A tryptophan, set beside a glutamate on a helix, was the most distinctive residue of this site on a YdhG-like domain-containing protein from Microbacteriaceae. The mostly helical surface around it mixed aromatic, aliphatic, polar and acidic side chains, and the binder designed against it was a nanobody.

Target sequence: MPKFDNFTDFYASLAPEQLEHITSLVEWVSTNYPELEPVIAWNQPMFKSGTKYILGFMPTKKHTNLLTVTDTAVTELMPQLTHYKHGTRSIQLPFDWSIDPELFAQVISLRMKEEGLS

Starting nanobody sequence: QVQLQESGGGLVQPGGSLRLSCAASGFIFVLFEMSWVRQAPGKGLEVVSDINQIGTSTYYADSVRGRFTISRDNAKNTLYLQMNSLKPEDTAVYYCAKLNFRRNGYEIGYRGPGTQVTVSS

Modelled complex:
């Protein structure tokens, strides 16, 4: 996979369905959480607070993975994730997923608390 | 702070052309879909055109389709509108706009002060 260090080149690498979904997610988080700094890290969009990575997005062929960076958020939210496919540090967001602001609020809150930032 | 500054408006004859520019600062330009909206005298705002983050998808109002072309240059943080075959009904203040994707949906969030376009004999 080509190495990307900026959003323009990263977005240009995506298939149309991937681009449409991940740009909506990045735009939503950037708008509603302006305190988080969006960057390309590990070849994908990540959001930082200071030096700490809080969450990110990884495109796949069939969905976008919401990356929680550590196991804590998925572990704590497990009872509420019954309608999501997930790994230990990721939650699968289908391309037709309607944004659930509460999911983002809980993930970000838990990650900020884990990093000692809230 | 978000700043959007339009330029390139003016007085032109019907059939003429203008190119509008919008300099953006205070936010990471590439992350946002951008729009041109206009307000004719005594009318409400009309969305003229939209462009996605990298210019691969665009929208045009029926009244301008085939005559106007939206584009963006992410290296220069600049949005453009090429307006050809101008008509008197294109007379309006043209605004560069950044939509807000809030928890309750999209709304117009930020726009510049606008640039006047007058199409008149």
């Amino acid at each position: 996979m080509p190495k990307f260090d900026n959003f323009t080149d990263f977005y240009a690498s995506l298939a149309p369905e991937q681009l449409e979904h991940i740009t909506s997610l990045v735009e939503w988080v950037s708008t509603n959480y302006p305190e988080l700094e969006p960057v390309i890290a590990w070849n994908q969009p990540m959001f930082k607070s200071g030096t700490k990575y809080i969450l990110g997005f990884m495109p796949t062929k069939k969905h976008t993975n919401l990356l929680t960076v550590t196991d804590t958020a998925v572990t704590e939210l497990m009872p509420q994730l019954t309608h999501y496919k997930h790994g230990t540090r990721s939650i699968q967001l289908p391309f037709d997923w309607s944004i659930d602001p509460e999911l983002f609020a809980q993930v970000i809150s838990l990650r900020m608390k884990e990093e000692g930032l809230s | 702070q978000v700043q959007l500054q339009e330029s390139g408006g003016g007085l032109v004859q019907p059939g003429g052309s203008l190119r509008l520019s919008c300099a953006a600062s205070g936010f990471i330009f590439v992350l946002f879909e951008m729009s041109w909206v206009r307000q004719a005298p005594g009318k409400g705002l009309e969305v003229v055109s939209d462009i996605n983050q990298i210019g691969t998808s665009t929208y045009y109002a029926d009244s301008v389709r085939g005559r106007f072309t939206i584009s963006r240059d992410n290296a220069k943080n600049t949005l453009y509108l090429q307006m050809n075959s101008l008509k008197p009904e294109d007379t309006a203040v043209y605004y560069c706009a950044k939509l807000n994707f809030r928890r309750n949906g999209y709304e117009i969030g930020y726009r510049g002060p606008g640039t006047q376009v007058t199409v008149s004999s």

All structures and effects on binding were computed with a model, and none was measured. Residues were numbered sequentially along each chain, without an antibody numbering scheme.

In the starting model, the nanobody's CDR1 loop laid I28, V30 and L31 over a largely hydrophobic patch formed by target F7, T8, Y11, V26 and P38. CDR2 met target Y11, L19, T23 and E27, while CDR3 covered the tryptophan, W28, and its neighbours. Each mutant was made from the best nanobody so far, termed the baseline, and compared with it.

## F32->Y

The CDR1 mutation F32->Y left predicted affinity about the same, and it was not kept. Either ring rested against target E27, and the new hydroxyl formed a hydrogen bond with target S30. That gain may have been offset in CDR3, where F101 lost a backbone hydrogen bond to target N32 and R102 lost contact with target T31.

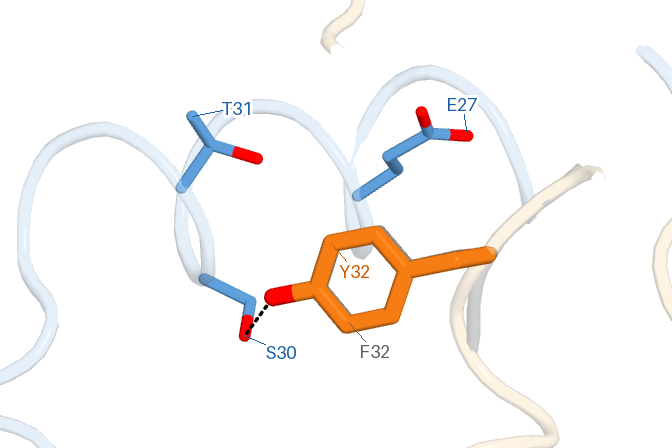
F32->Y is shown with the old side chain in gray, the new one in orange and target E27, S30 and T31 in blue. Only one of the repeated predictions is pictured each time, with dashes for its possible hydrogen bonds; a bond that most other predictions lack is treated as absent in the text.

## L31->M

Predicted affinity decreased sharply with L31->M in CDR1, so leucine stayed. It had nestled against target F7, V26 and P38, whereas the mutant could not be placed reliably on the target. Since methionine is also hydrophobic, the patch may have been sensitive to its longer, unbranched shape.

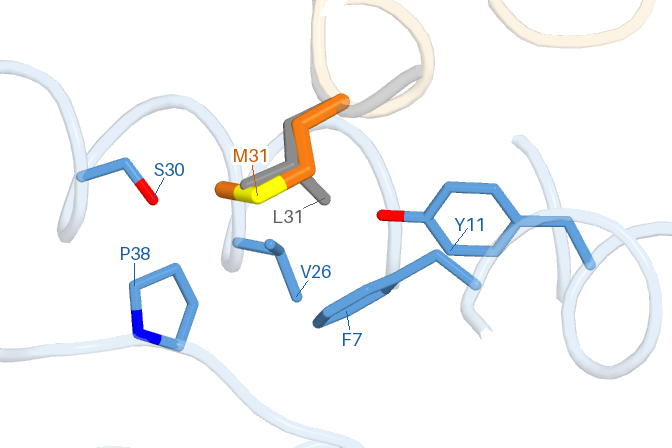
L31->M is shown with target F7, Y11, V26, S30 and P38.

## F101->S

The CDR3 mutant F101->S was predicted to bind about as well as the baseline, which remained in place. Phenylalanine had touched target S24, E27, W28 and I99 and made a backbone hydrogen bond to N32, while serine made only a backbone hydrogen bond to E27. Binder Q53 also lost its hydrogen bond to target E27, and binder R102 its contact with target T31. The contacts did not explain why these losses cost so little.

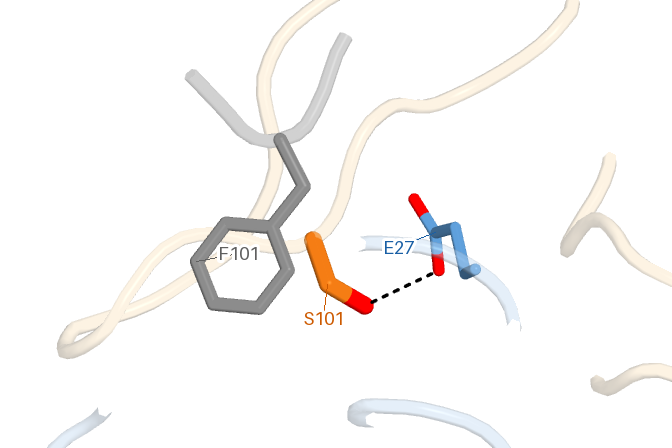
F101->S is shown beside target E27, with the old binder laid onto the new pose.

## V30->L and I54->Q

Together, V30->L in CDR1 and I54->Q in CDR2 greatly decreased predicted affinity and were discarded. Valine had lain against target F7, T8 and Y11, and isoleucine against target Y11 and L19, but the mutant gave no dependable pose. Extra bulk at position 30 or a polar amide on a hydrophobic surface could have been responsible.

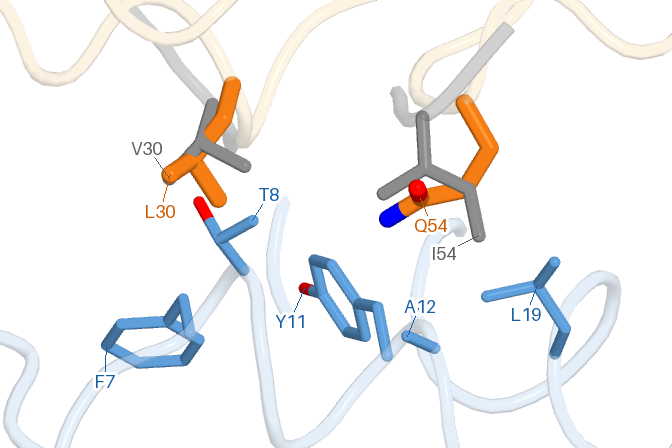
V30->L and I54->Q are shown with target F7, T8, Y11, A12 and L19.

## R102->Y

With R102->Y in CDR3, predicted affinity was essentially unchanged, and arginine was retained. Tyrosine leaned on target T31 just as arginine had, suggesting that this contact did not require a positive charge.

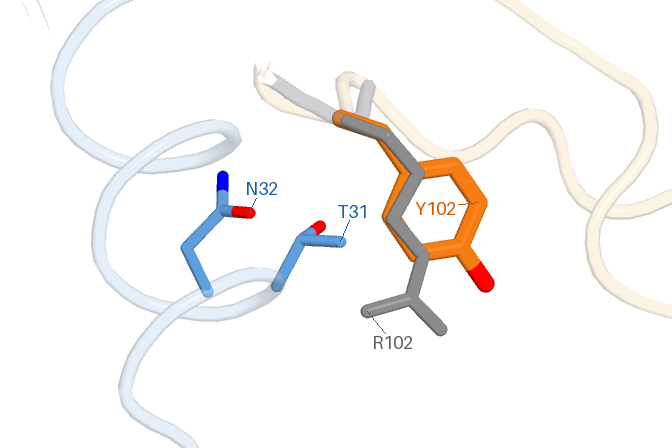
R102->Y is shown near target T31 and N32.

## S57->R

The CDR2 mutation S57->R increased predicted affinity and entered the baseline. Serine had made no consistent contact, whereas the longer arginine reached target E20, lay against it and formed a salt bridge. Binder N52 gained a hydrogen bond to the same glutamate. The new charge pair probably outweighed an accompanying drawback, the approach of the binder's acidic E33 to target E20.

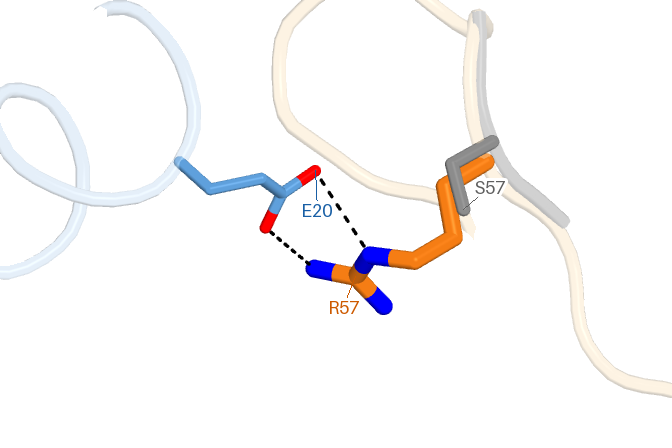
S57->R is shown with target E20.

## Q53->H

The CDR2 mutant Q53->H was predicted to bind worse and was set aside. Like glutamine, histidine touched target Y11 and T23 and hydrogen-bonded to E27, so its own contacts offered no explanation. Elsewhere, binder N52 lost its hydrogen bond to target E20, which may have contributed, although binder L31 gained contact with target Y11 and binder E33 no longer lay near the target's glutamates.

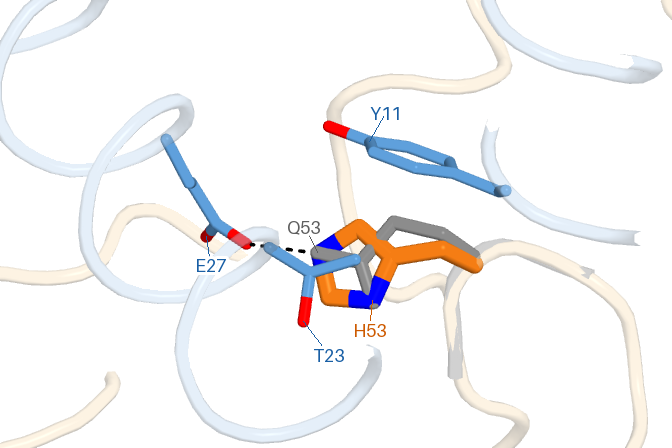
Q53->H is shown with target Y11, T23 and E27.

## E33->R

Reversing a CDR1 charge with E33->R increased predicted affinity, and the mutation was carried forward alongside R57. Glutamate had put a negative charge close to target E20 and E27, while arginine made a backbone hydrogen bond to E27. Relief of charge repulsion was the likeliest reason for the gain, which came despite the loss of the hydrogen bond between binder N52 and target E20.

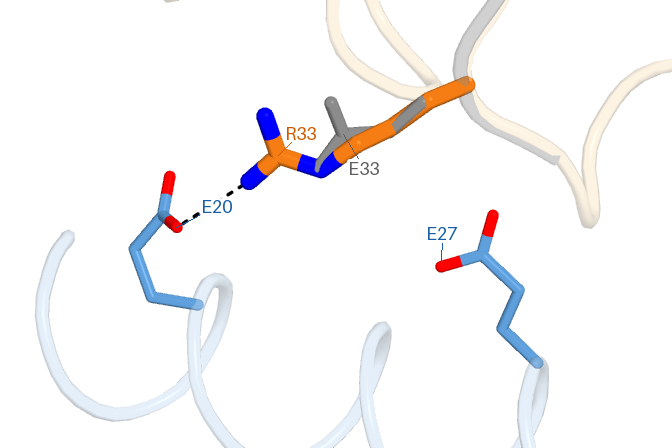
E33->R is shown with target E20 and E27.

## L31->W and F32->L

The CDR1 double mutant L31->W and F32->L was predicted to bind far worse, and the baseline stood. L31 had contacted target F7, V26 and P38, and F32 had contacted target E27, but the mutant's position on the target was uncertain. Crowding by tryptophan would have been consistent with the methionine result, though removal of the ring at position 32 could also have mattered.

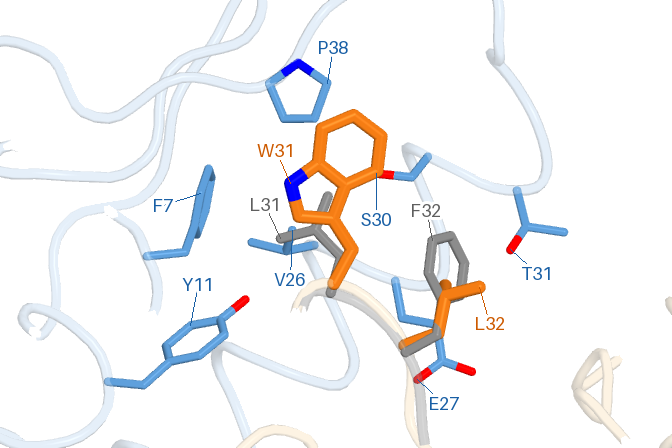
L31->W and F32->L are shown with target F7, Y11, V26, E27, S30, T31 and P38.

## L31->V and N100->D

Predicted affinity increased when L31->V in CDR1 was combined with N100->D in CDR3, and both joined the baseline. The shorter valine still met target F7 and V26 but no longer reached P38, while aspartate kept asparagine's contact with target T31. Binder F32 left target E27, and binder R33 now lay against that glutamate and formed a salt bridge with it. Binder F101 added a backbone hydrogen bond to target T31. The benefit may have come from this resettling of the interface, but it could not be assigned to either mutation alone.

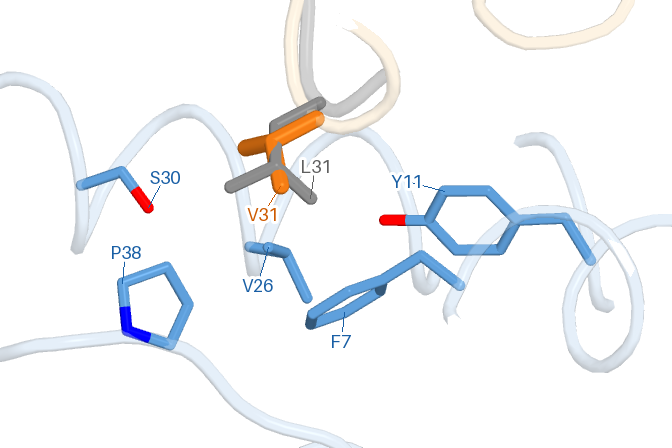
L31->V is shown with target F7, Y11, V26, S30 and P38.

## D100->E and F101->N

The adjacent CDR3 mutations D100->E and F101->N decreased predicted affinity and were dropped. Glutamate preserved the contact with target T31. Asparagine still touched target E27 and W28 and hydrogen-bonded to the backbone of S24, but lacked phenylalanine's contact with I99 and its backbone bonds to T31 and N32. Target E27 regained binder F32 while losing its packing with R33 and its hydrogen bond with Q53. Because serine had earlier been tolerated at position 101, loss of the ring alone was a doubtful explanation.

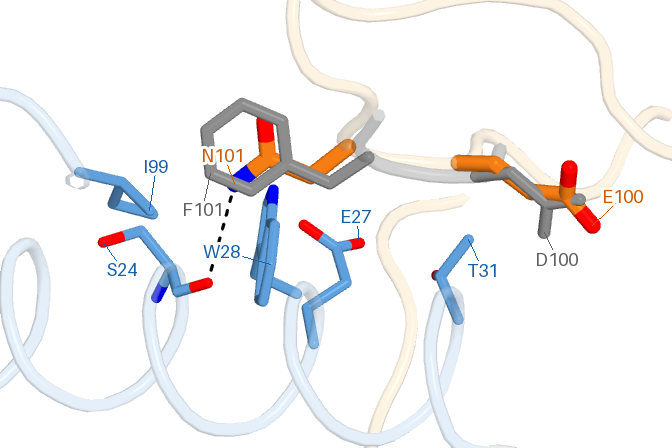
D100->E and F101->N are shown with target S24, E27, W28, T31 and I99.

## R33->Y and R103->S

Pairing R33->Y with the CDR3 mutation R103->S caused a large decrease in predicted affinity, and neither was kept. In this baseline, R33 formed salt bridges with target E20 and E27, whereas tyrosine retained only the backbone hydrogen bond to E27. At position 103, arginine had rested on target P101, while serine merely grazed target W28. Binder F101 also lost its backbone bond to target T31. The missing salt bridges were a plausible cause, but the two mutations were not separated.

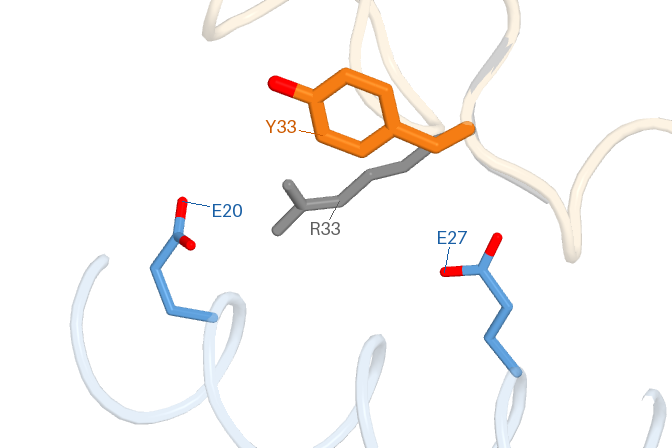
R33->Y is shown with target E20 and E27.

## R57->L

The mutant R57->L was predicted to bind worse, so arginine remained. Its salt bridge with target E20 disappeared, and leucine found no lasting contact in its place. Binder R33 also lost its salt bridges to target E20 and E27, suggesting that R57 both paired with an acid and helped to hold the other arginine in position.

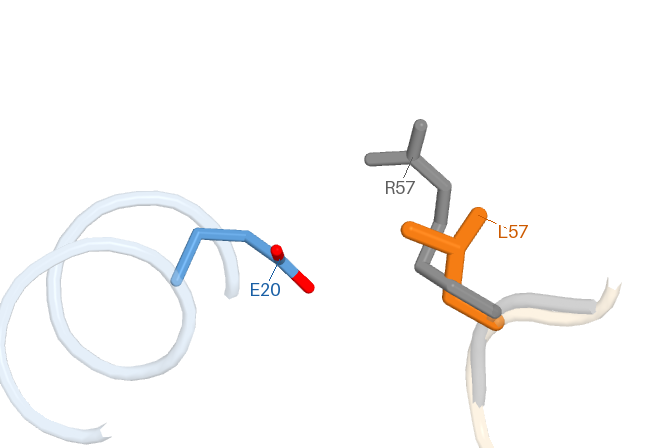
R57->L is shown beside target E20.

## R33->K and R102->L

With R33->K and R102->L, predicted affinity decreased steeply, and the mutant was rejected. Lysine kept the salt bridge to target E20 and the backbone hydrogen bond to E27, but lacked arginine's salt bridge and packing with E27. Leucine gave up target T31 and only brushed W28, and binder F101 lost its backbone bond to T31. Arginine's broad guanidinium group may have spanned the glutamates better than lysine's amine, although the change at position 102 could have shared the blame.

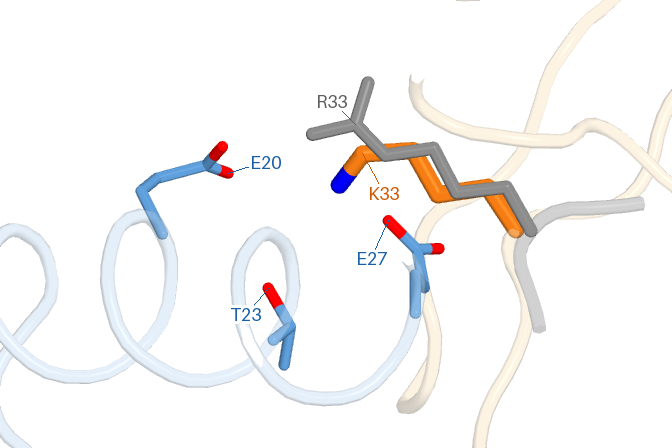
R33->K is shown with target E20, T23 and E27.

## V31->Q

The single mutant V31->Q was predicted to bind much worse and was not adopted. Valine had contacted target F7 and V26, while glutamine met only F7. Binder F32 shifted from target S30 to E27, binder R33 stopped packing against E27, and binder F101 lost its backbone bond to target T31. A longer, polar side chain probably suited this hydrophobic patch poorly and disturbed its neighbours.

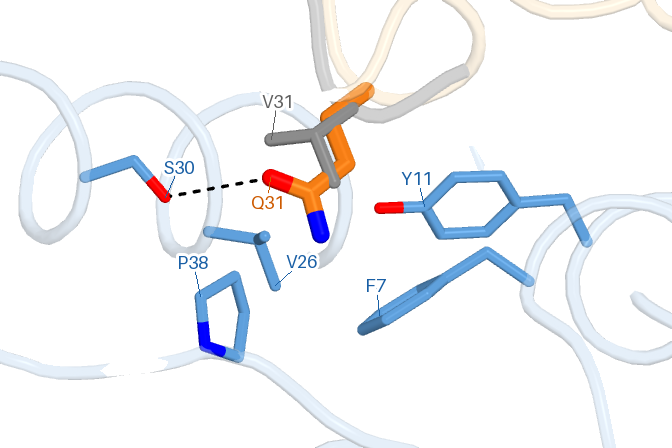
V31->Q is shown with target F7, Y11, V26, S30 and P38.

## R33->Y and D100->N

Combining R33->Y with the reversion D100->N greatly decreased predicted affinity, leaving the baseline unchanged. Tyrosine again kept only the backbone hydrogen bond to target E27, and binder F101 lost its backbone bond to target T31. Asparagine touched T31 as aspartate had. The large decrease in both tyrosine mutants pointed to the lost salt bridges, although R33->Y was never tested alone.

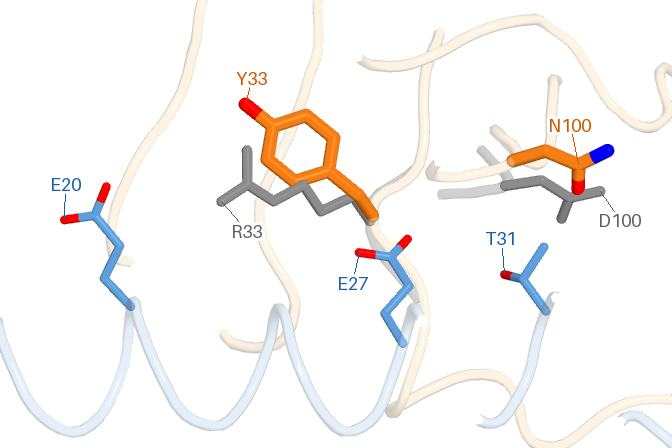
R33->Y and D100->N are shown with target E20, E27 and T31.

## The resulting design

The best design carried L31->V, E33->R, S57->R and N100->D. It was predicted to bind far better than the starting nanobody, and its interface was modelled with confidence.

Final nanobody sequence: QVQLQESGGGLVQPGGSLRLSCAASGFIFVVFRMSWVRQAPGKGLEVVSDINQIGTRTYYADSVRGRFTISRDNAKNTLYLQMNSLKPEDTAVYYCAKLDFRRNGYEIGYRGPGTQVTVSS

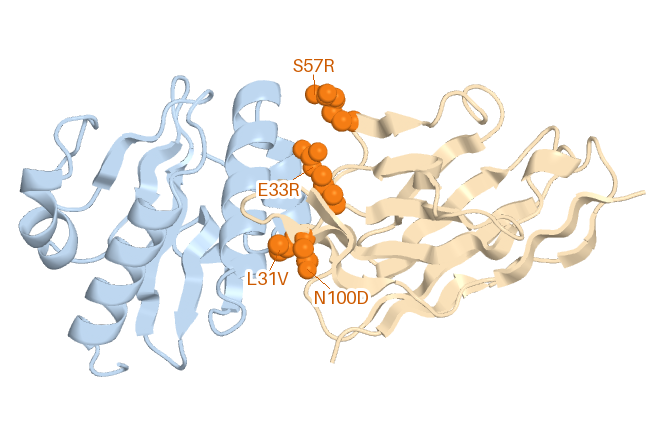
The whole final complex is shown with the target in pale blue, the binder in pale orange and the side chains that differ from the start as orange spheres.

## What the predictions favored

The predictions favored positive charge opposite target E20 and E27, with arginine at binder position 57 pairing with E20 and arginine at 33 spanning both. Binder Q53 and Y106 also hydrogen-bonded to E27, and glutamine was preferred to histidine at 53. Glutamate at 33 and leucine at 57 were disfavored, as were the double mutants carrying tyrosine or lysine at 33.

On the hydrophobic surface around target F7, Y11, L19 and V26, the predictions favored compact, branched aliphatic residues: binder V30, I54, and valine or leucine at 31. Methionine and glutamine at 31 were the clearest choices to avoid, while the evidence against W31, L32, L30 and Q54 came only from paired mutations.

The demands on CDR3, around target W28 and T31, were less clear. Serine at 101 and tyrosine at 102 were each tolerated in the starting design, while the best predicted binder combined D100, F101, R102 and R103.